# A minibinder against a Janibacter DUF6318 protein

The starting design was an 84-residue minibinder that met its target through a loop and its second and third helices. The target was a DUF6318 family protein from Janibacter, possibly a single domain of it. The binding effects described here were predicted from computed structures and were not measured.

Target sequence: MPSDLPEAAREETKEGAAAFGKYYFIQFGEATRTGDTSTIEMLDSADCPVCRDGVENINEDTQKGWTRSKNPYSVTDVQATKRPDEGFKVSMQVKVAAHKRLDSKGQSNGNIKATRYTLTEHVVWVGGKWQIPDWIAT

Starting binder sequence: MTKEEAIRRAAETVYDWSQEGPPPAIDPMDRRRLQSFLHEHLRSGRRVVRRMEREARRLYRAGLSEEEKLAALEEAAREADRER

Co-folded model of the target and the binder:
Amino acid sequence: MPSDLPEAAREETKEGAAAFGKYYFIQFGEATRTGDTSTIEMLDSADCPVCRDGVENINEDTQKGWTRSKNPYSVTDVQATKRPDEGFKVSMQVKVAAHKRLDSKGQSNGNIKATRYTLTEHVVWVGGKWQIPDWIAT
Amino acid sequence: MTKEEAIRRAAETVYDWSQEGPPPAIDPMDRRRLQSFLHEHLRSGRRVVRRMEREARRLYRAGLSEEEKLAALEEAAREADRER
């Protein structure tokens, strides 16, 4: 687990699920900004198709030297509820700040408009740590 | 809504994304939301969006009208939906 993982996220609790879910998505934003996917790959599940898709999308930009001008994500109303089957559902309201895609010379080659959505994650506690097998934005 | 209505709305969305040039500069969750929307009406929202984005890239510099480009995107979606 990353050294900056919030202390609450180190425990199998409702609060821990919420802290982990928020941390994962903020780290997804850092990966998008920098092109470094190592953290989110450490956090996801091996059988998470949406996680693979997200990493692939970032890597496509990274292969061209493209980055983002900032981590655009801010979240509010993070809520975790116990699932009837396994783990927790973690929901949050995401605001995406308007920002730029930057080419390998640091010049803008695209403008990403501000947007917002609800993010819902499925998180599970396996082998003493959280994993994220799925998430959706609505 | 009908499958054809969903395809038309998706084509309009992908067309709008492509106005500043391929590949589109969008938040990846906007793509995910379109994929989820289409999955409610089609076999695979992910495959359809991928095909439509590829077609949009091909069409970007084509000397076609907006209506012609939208029709091409809709046909790309229908082709992808027919695949296994």

The binder's loop, Pro23 to Asp27, ran past target Trp66, Arg68, Arg101, Gly110 and Ile112, ending at Tyr73 and Tyr117. From helix 2, binder Met29 lay among the target's aromatic rings and Arg33 rested on its strands. Binder Arg32 and Arg46 both formed salt bridges with target Asp53.

Each round applied substitutions to the binder and compared the result with the baseline, the best design up to that point. Substitutions were carried forward only where stated.

## The loop and the start of helix 2

Round 1 tried P28F, replacing a helix 2 proline that only grazed target Phe28, Arg68 and Tyr73. It would seem from the prediction that P28F raised affinity, and it joined the baseline. The new ring packed against target Phe28, Val50, Asp53, Gly54, Asn57 and Trp135. It probably filled a partly hydrophobic hollow, outweighing the loss of binder Ile26's backbone hydrogen bond to target Arg68.

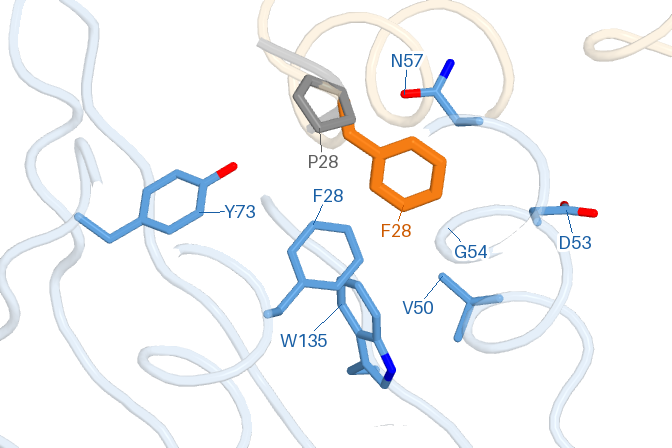
P28F with target Phe28, Val50, Asp53, Gly54, Asn57, Tyr73 and Trp135, showing the old side chain gray, the new one orange and target residues blue. Throughout, dashed lines are the polar contacts of just the one model drawn; only those that persist from model to model count as bonds in the text.

Round 2 made P23L in the loop, where proline lay against target Trp66 and its backbone hydrogen-bonded to Arg101. With P23L, the binder was predicted to hold the target about as firmly. Leucine kept the Trp66 contact but lost the hydrogen bond, perhaps offset by a new backbone bond between binder Glu20 and target Asn111.

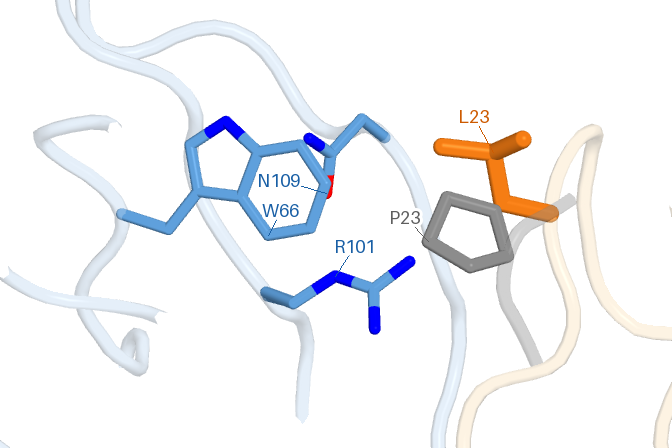
P23L near target Trp66, Arg101 and Asn109, with the old binder laid onto the new pose.

Round 3 tested F28R on the ring seated between target Phe28, Trp135 and the helix bearing Gly54. Predicted engagement of the target waned sharply. Arginine reached Asn57 and Ile58 and paired with Asp61, but came close to the positive Arg68. The salt bridge apparently could not repay that repulsion and the lost aromatic packing.

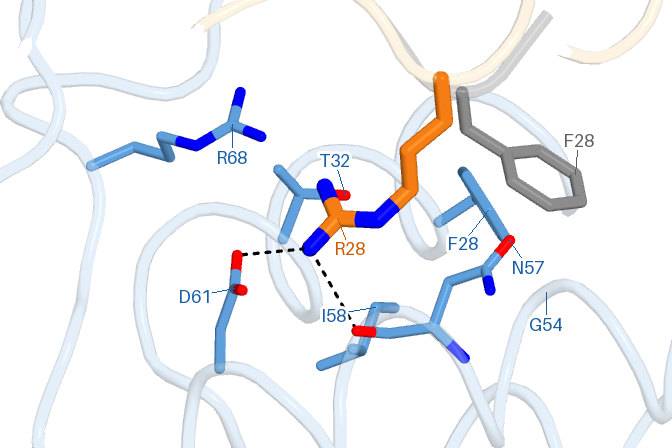
F28R among target Phe28, Thr32, Gly54, Asn57, Ile58, Asp61 and Arg68.

Round 4 introduced I26F at a loop residue that brushed target Arg68 and Ile112. The variant was predicted to bind worse. Phenylalanine made little contact, while binder Pro23 and Pro24 lost their bonds to target Arg101 and Pro23 left Trp66. The bulky ring may have displaced the loop.

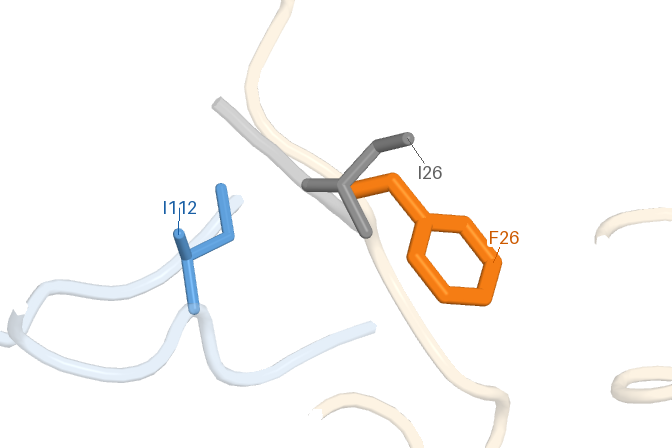
I26F beside target Ile112.

## Helix 2 and the residues leading into it

Round 5 made R31V, removing a helix 2 arginine that only skimmed target Asn57. The modelled variant was thought to be about as able to bind. Valine had no lasting target contact, suggesting that the arginine had contributed little.

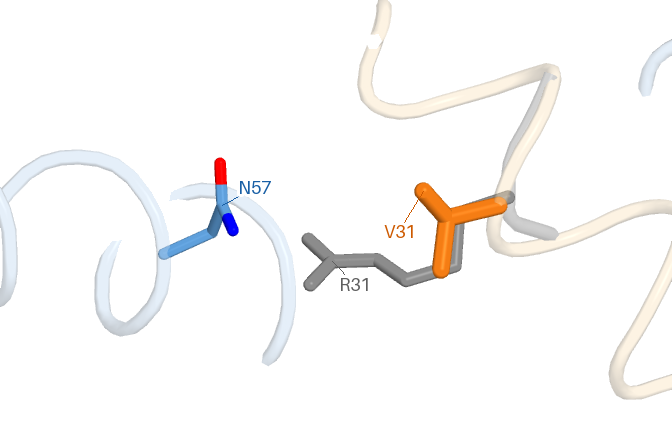
R31V beside target Asn57.

Round 6 combined M29E+R31Y. Met29 had packed against target Phe25, Tyr117, Trp135, Ile136 and Ala137, while Arg31 lay at the edge of Asn57. It would seem that the pair left predicted affinity far lower. Glutamate lost Phe25 and Ile136, tyrosine hardly met Asn57, and binder Asp27 stopped packing against target Tyr73 and Tyr117. Burying a charge at position 29 was a plausible cause, though the substitutions were not tested separately.

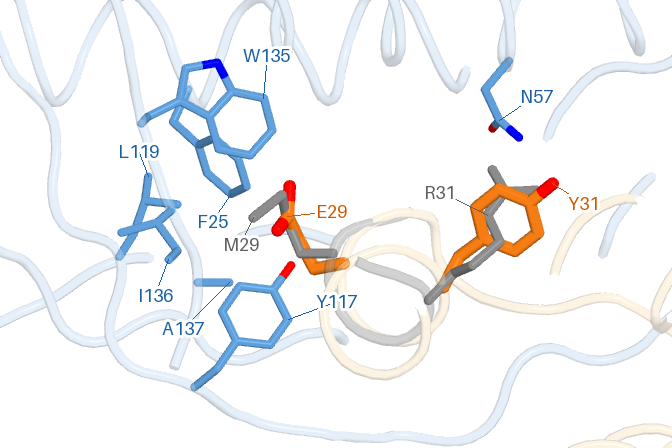
M29E+R31Y with target Phe25, Asn57, Tyr117, Leu119, Trp135, Ile136 and Ala137.

Round 7 tried I26P at the loop position lightly touching target Arg68 and Ile112. With I26P, the binder's computed hold stayed about the same. Proline kept those faint contacts. Losses nearby, including binder Pro24's bond to target Arg101, may have been balanced by binder Asp16 and Glu20 reaching target Lys113 and Asn111, respectively.

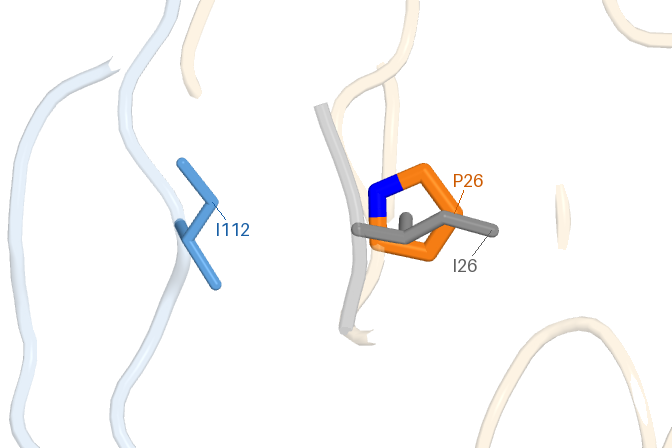
I26P beside target Ile112.

Round 8 combined A25K+F28S. Ala25 had rested on target Gly110 and Ile112, and binder Phe28 had filled the hollow beside target Trp135. Predicted engagement fell steeply. No reliable bound arrangement emerged, so contacts could not explain the result. Losing the ring and crowding the loop with lysine could each have contributed.

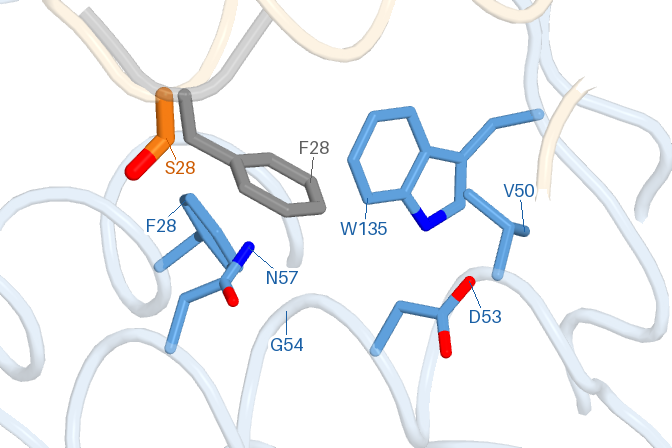
The F28S substitution of the pair, with target Phe28, Val50, Asp53, Gly54, Asn57 and Trp135.

## Along the binder's helices

Round 9 made R50K in helix 3, where arginine formed a salt bridge with target Glu60. The variant was expected to bind about equally well. Lysine found no stable partner, so that bridge was probably dispensable.

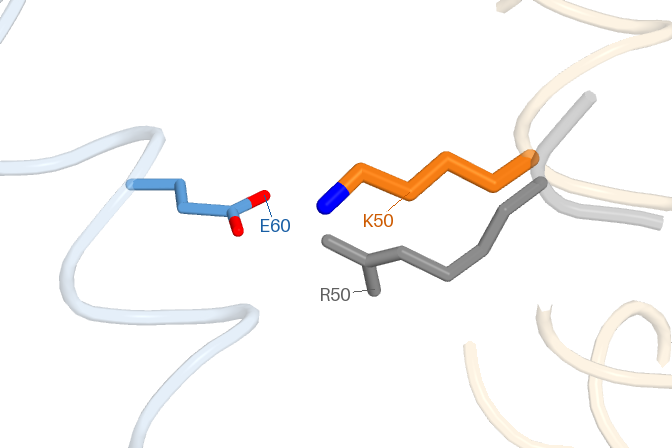
R50K near target Glu60.

Round 10 combined E20L+R32I. Glu20 in helix 1 had grazed target Gly110, Asn111 and Lys113, while Arg32 in helix 2 had touched Val50 and paired with Asp53. The pair was predicted to leave the binder better able to bind, and both entered the baseline. Leucine made no persistent contact, whereas isoleucine packed against target Val50, Trp135, Ile136 and Ala137. This hydrophobic packing may have outweighed the lost salt bridge, but neither substitution was tested alone.

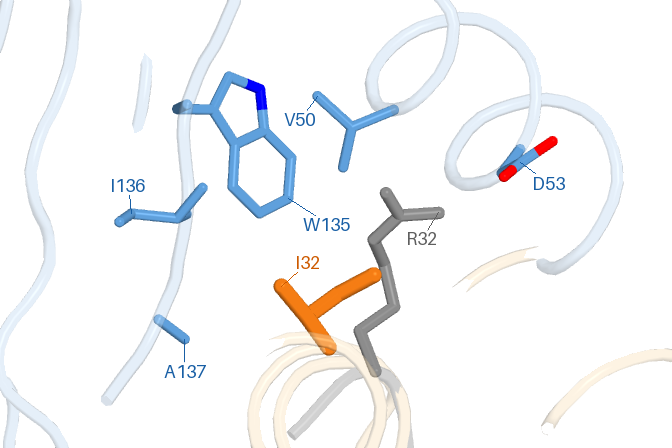
The R32I substitution of the pair, with target Val50, Asp53, Trp135, Ile136 and Ala137.

## Around the loop–helix junction

Round 11 tested A25E, where the loop's alanine sat against target Gly110. It would seem that A25E lowered predicted affinity. Glutamate made no consistent contact, and binder Pro24 lost its bond to target Arg101. A long, charged side chain probably fitted poorly where the loop ran so close to the target.

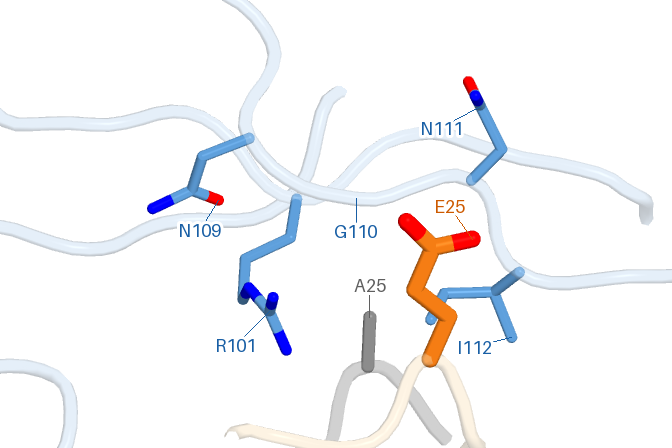
A25E near target Arg101, Asn109, Gly110, Asn111 and Ile112.

Round 12 made F28N, replacing the ring that touched target Phe28, Asp53, Gly54, Asn57 and Trp135. With F28N, the modelled binder held the target less firmly. Asparagine only brushed Thr32, Asn57, Ile58, Arg68 and Tyr73, and was presumably too small and polar to fill the hollow.

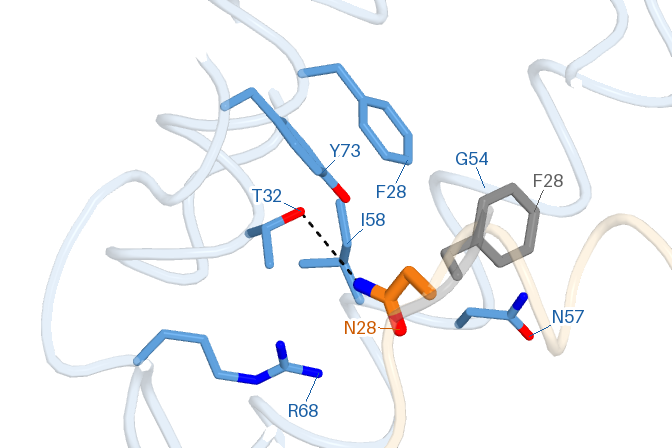
F28N among target Phe28, Thr32, Gly54, Asn57, Ile58, Arg68 and Tyr73.

Round 13 tried M29R, where methionine lay among target Phe25, Phe28, Tyr117, Trp135 and Ala137. Computed engagement dropped greatly. Arginine touched the same residues, so the contacts alone did not explain the drop. The likely cost was burying a charge with no acidic partner.

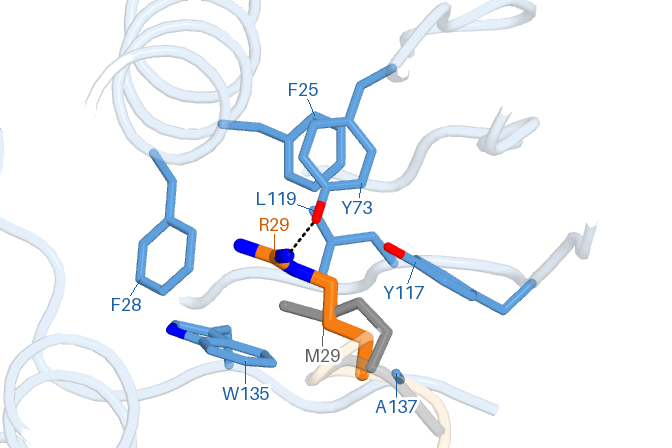
M29R among target Phe25, Phe28, Tyr73, Tyr117, Leu119, Trp135 and Ala137.

Round 14 made P23A at the proline that met target Trp66 and Arg101. The variant was predicted to bind about equally well. Alanine preserved both contacts, although binder Pro24 lost its own bond to Arg101. Together with P23L, this suggested that proline was not essential here.

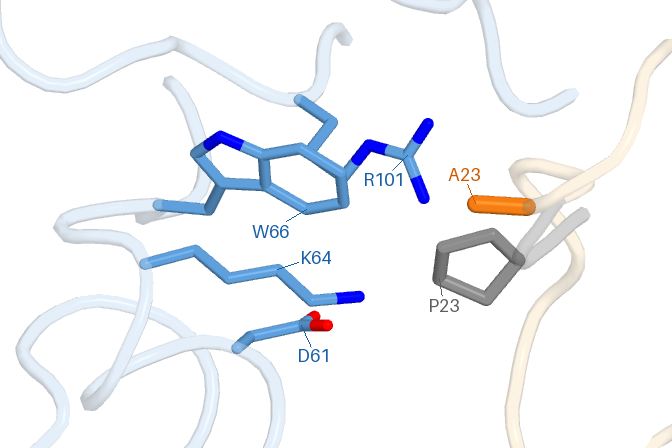
P23A near target Asp61, Lys64, Trp66 and Arg101.

## Facing the target's helix and strands

Round 15 introduced R46Y in helix 3, where arginine paired with target Asp53. The modelled variant was thought to be less able to bind. Tyrosine lay against Asp53 but could not form a salt bridge. That pairing may have mattered especially because binder position 32 no longer supplied one.

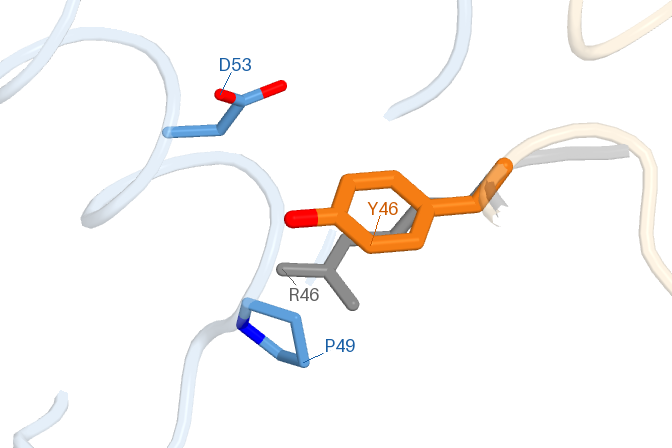
R46Y beside target Pro49 and Asp53.

Round 16 tested M29V on the methionine contacting target Phe25, Phe28, Tyr117, Trp135 and Ala137. It would seem that M29V raised predicted affinity, and it joined the baseline. Valine packed against Phe25, Tyr73, Tyr117 and Trp135. Binder Asp27 regained a hydrogen bond to target Tyr117, and binder Arg31 reached target Asn57 and Glu60. The shorter side chain perhaps let helix 2 settle more snugly.

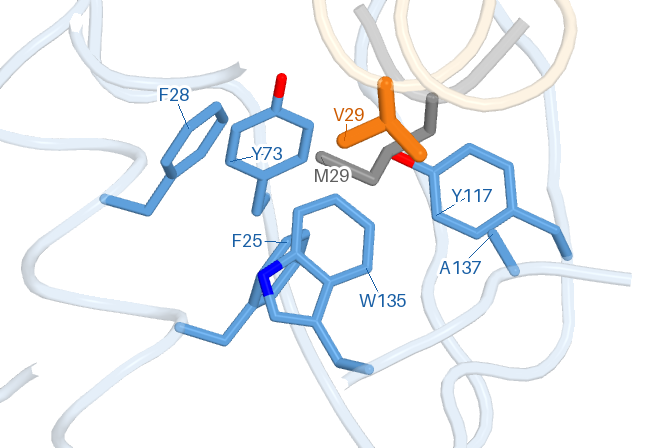
M29V among target Phe25, Phe28, Tyr73, Tyr117, Trp135 and Ala137.

Round 17 made V29T, changing the valine nestled against target Phe25, Tyr73, Tyr117 and Trp135. With V29T, the binder was predicted to hold the target more firmly, and this became the baseline. Threonine kept the packing with Phe25, Tyr117 and Trp135 and hydrogen-bonded to Tyr117. Binder Asp27 gained a salt bridge to target Arg68, though some loop contacts were lost. Threonine probably suited the site by retaining valine's shape while offering a hydroxyl that found a partner.

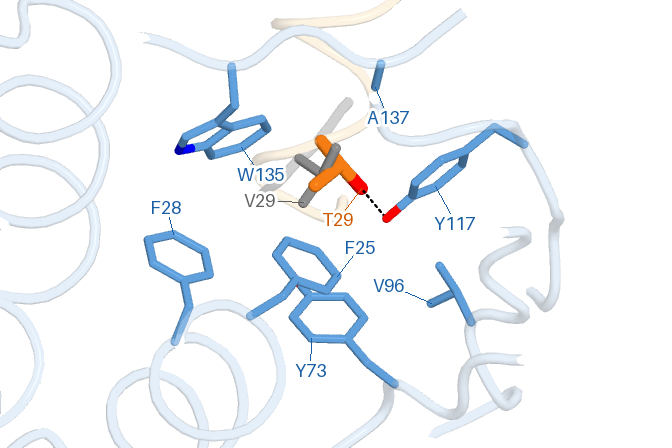
V29T among target Phe25, Phe28, Tyr73, Val96, Tyr117, Trp135 and Ala137.

## What the target wants from a binder

The best design carried E20L+P28F+M29T+R32I. It had a confidently modelled interface and was predicted to bind far better than the starting design.

Final binder sequence: MTKEEAIRRAAETVYDWSQLGPPPAIDFTDRIRLQSFLHEHLRSGRRVVRRMEREARRLYRAGLSEEEKLAALEEAAREADRER

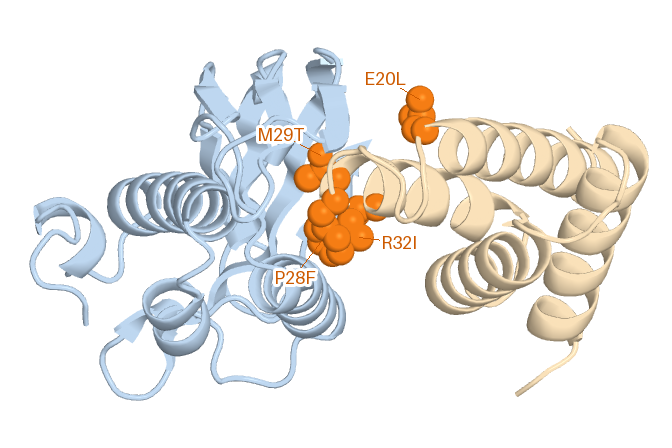
The final complex, with the target pale blue, the binder pale orange and side chains that differ from the start as orange spheres.

The predictions favored a core of binder helix 2 residues around target Trp135. Position 28 did best with phenylalanine in the hollow by target Phe28 and Gly54. Position 29 preferred a compact, uncharged, branched side chain, especially threonine bonded to target Tyr117. Isoleucine at 32 covered target Val50, Ile136 and Ala137, although its benefit was seen only together with E20L.

Around that core, the predictions favored arginine at binder position 46 facing target Asp53, and alanine at 25 against target Gly110. Binder Asp27, meeting target Arg68 and Tyr73, and binder Arg33, meeting target Thr115 and Tyr117, also served the interface but were never varied. Positions 23, 31 and 50 tolerated the single substitutions tried. The predictions argued against polar or charged replacements for the ring at 28, charge at 29, long charged side chains at 25 and a bulky ring at 26.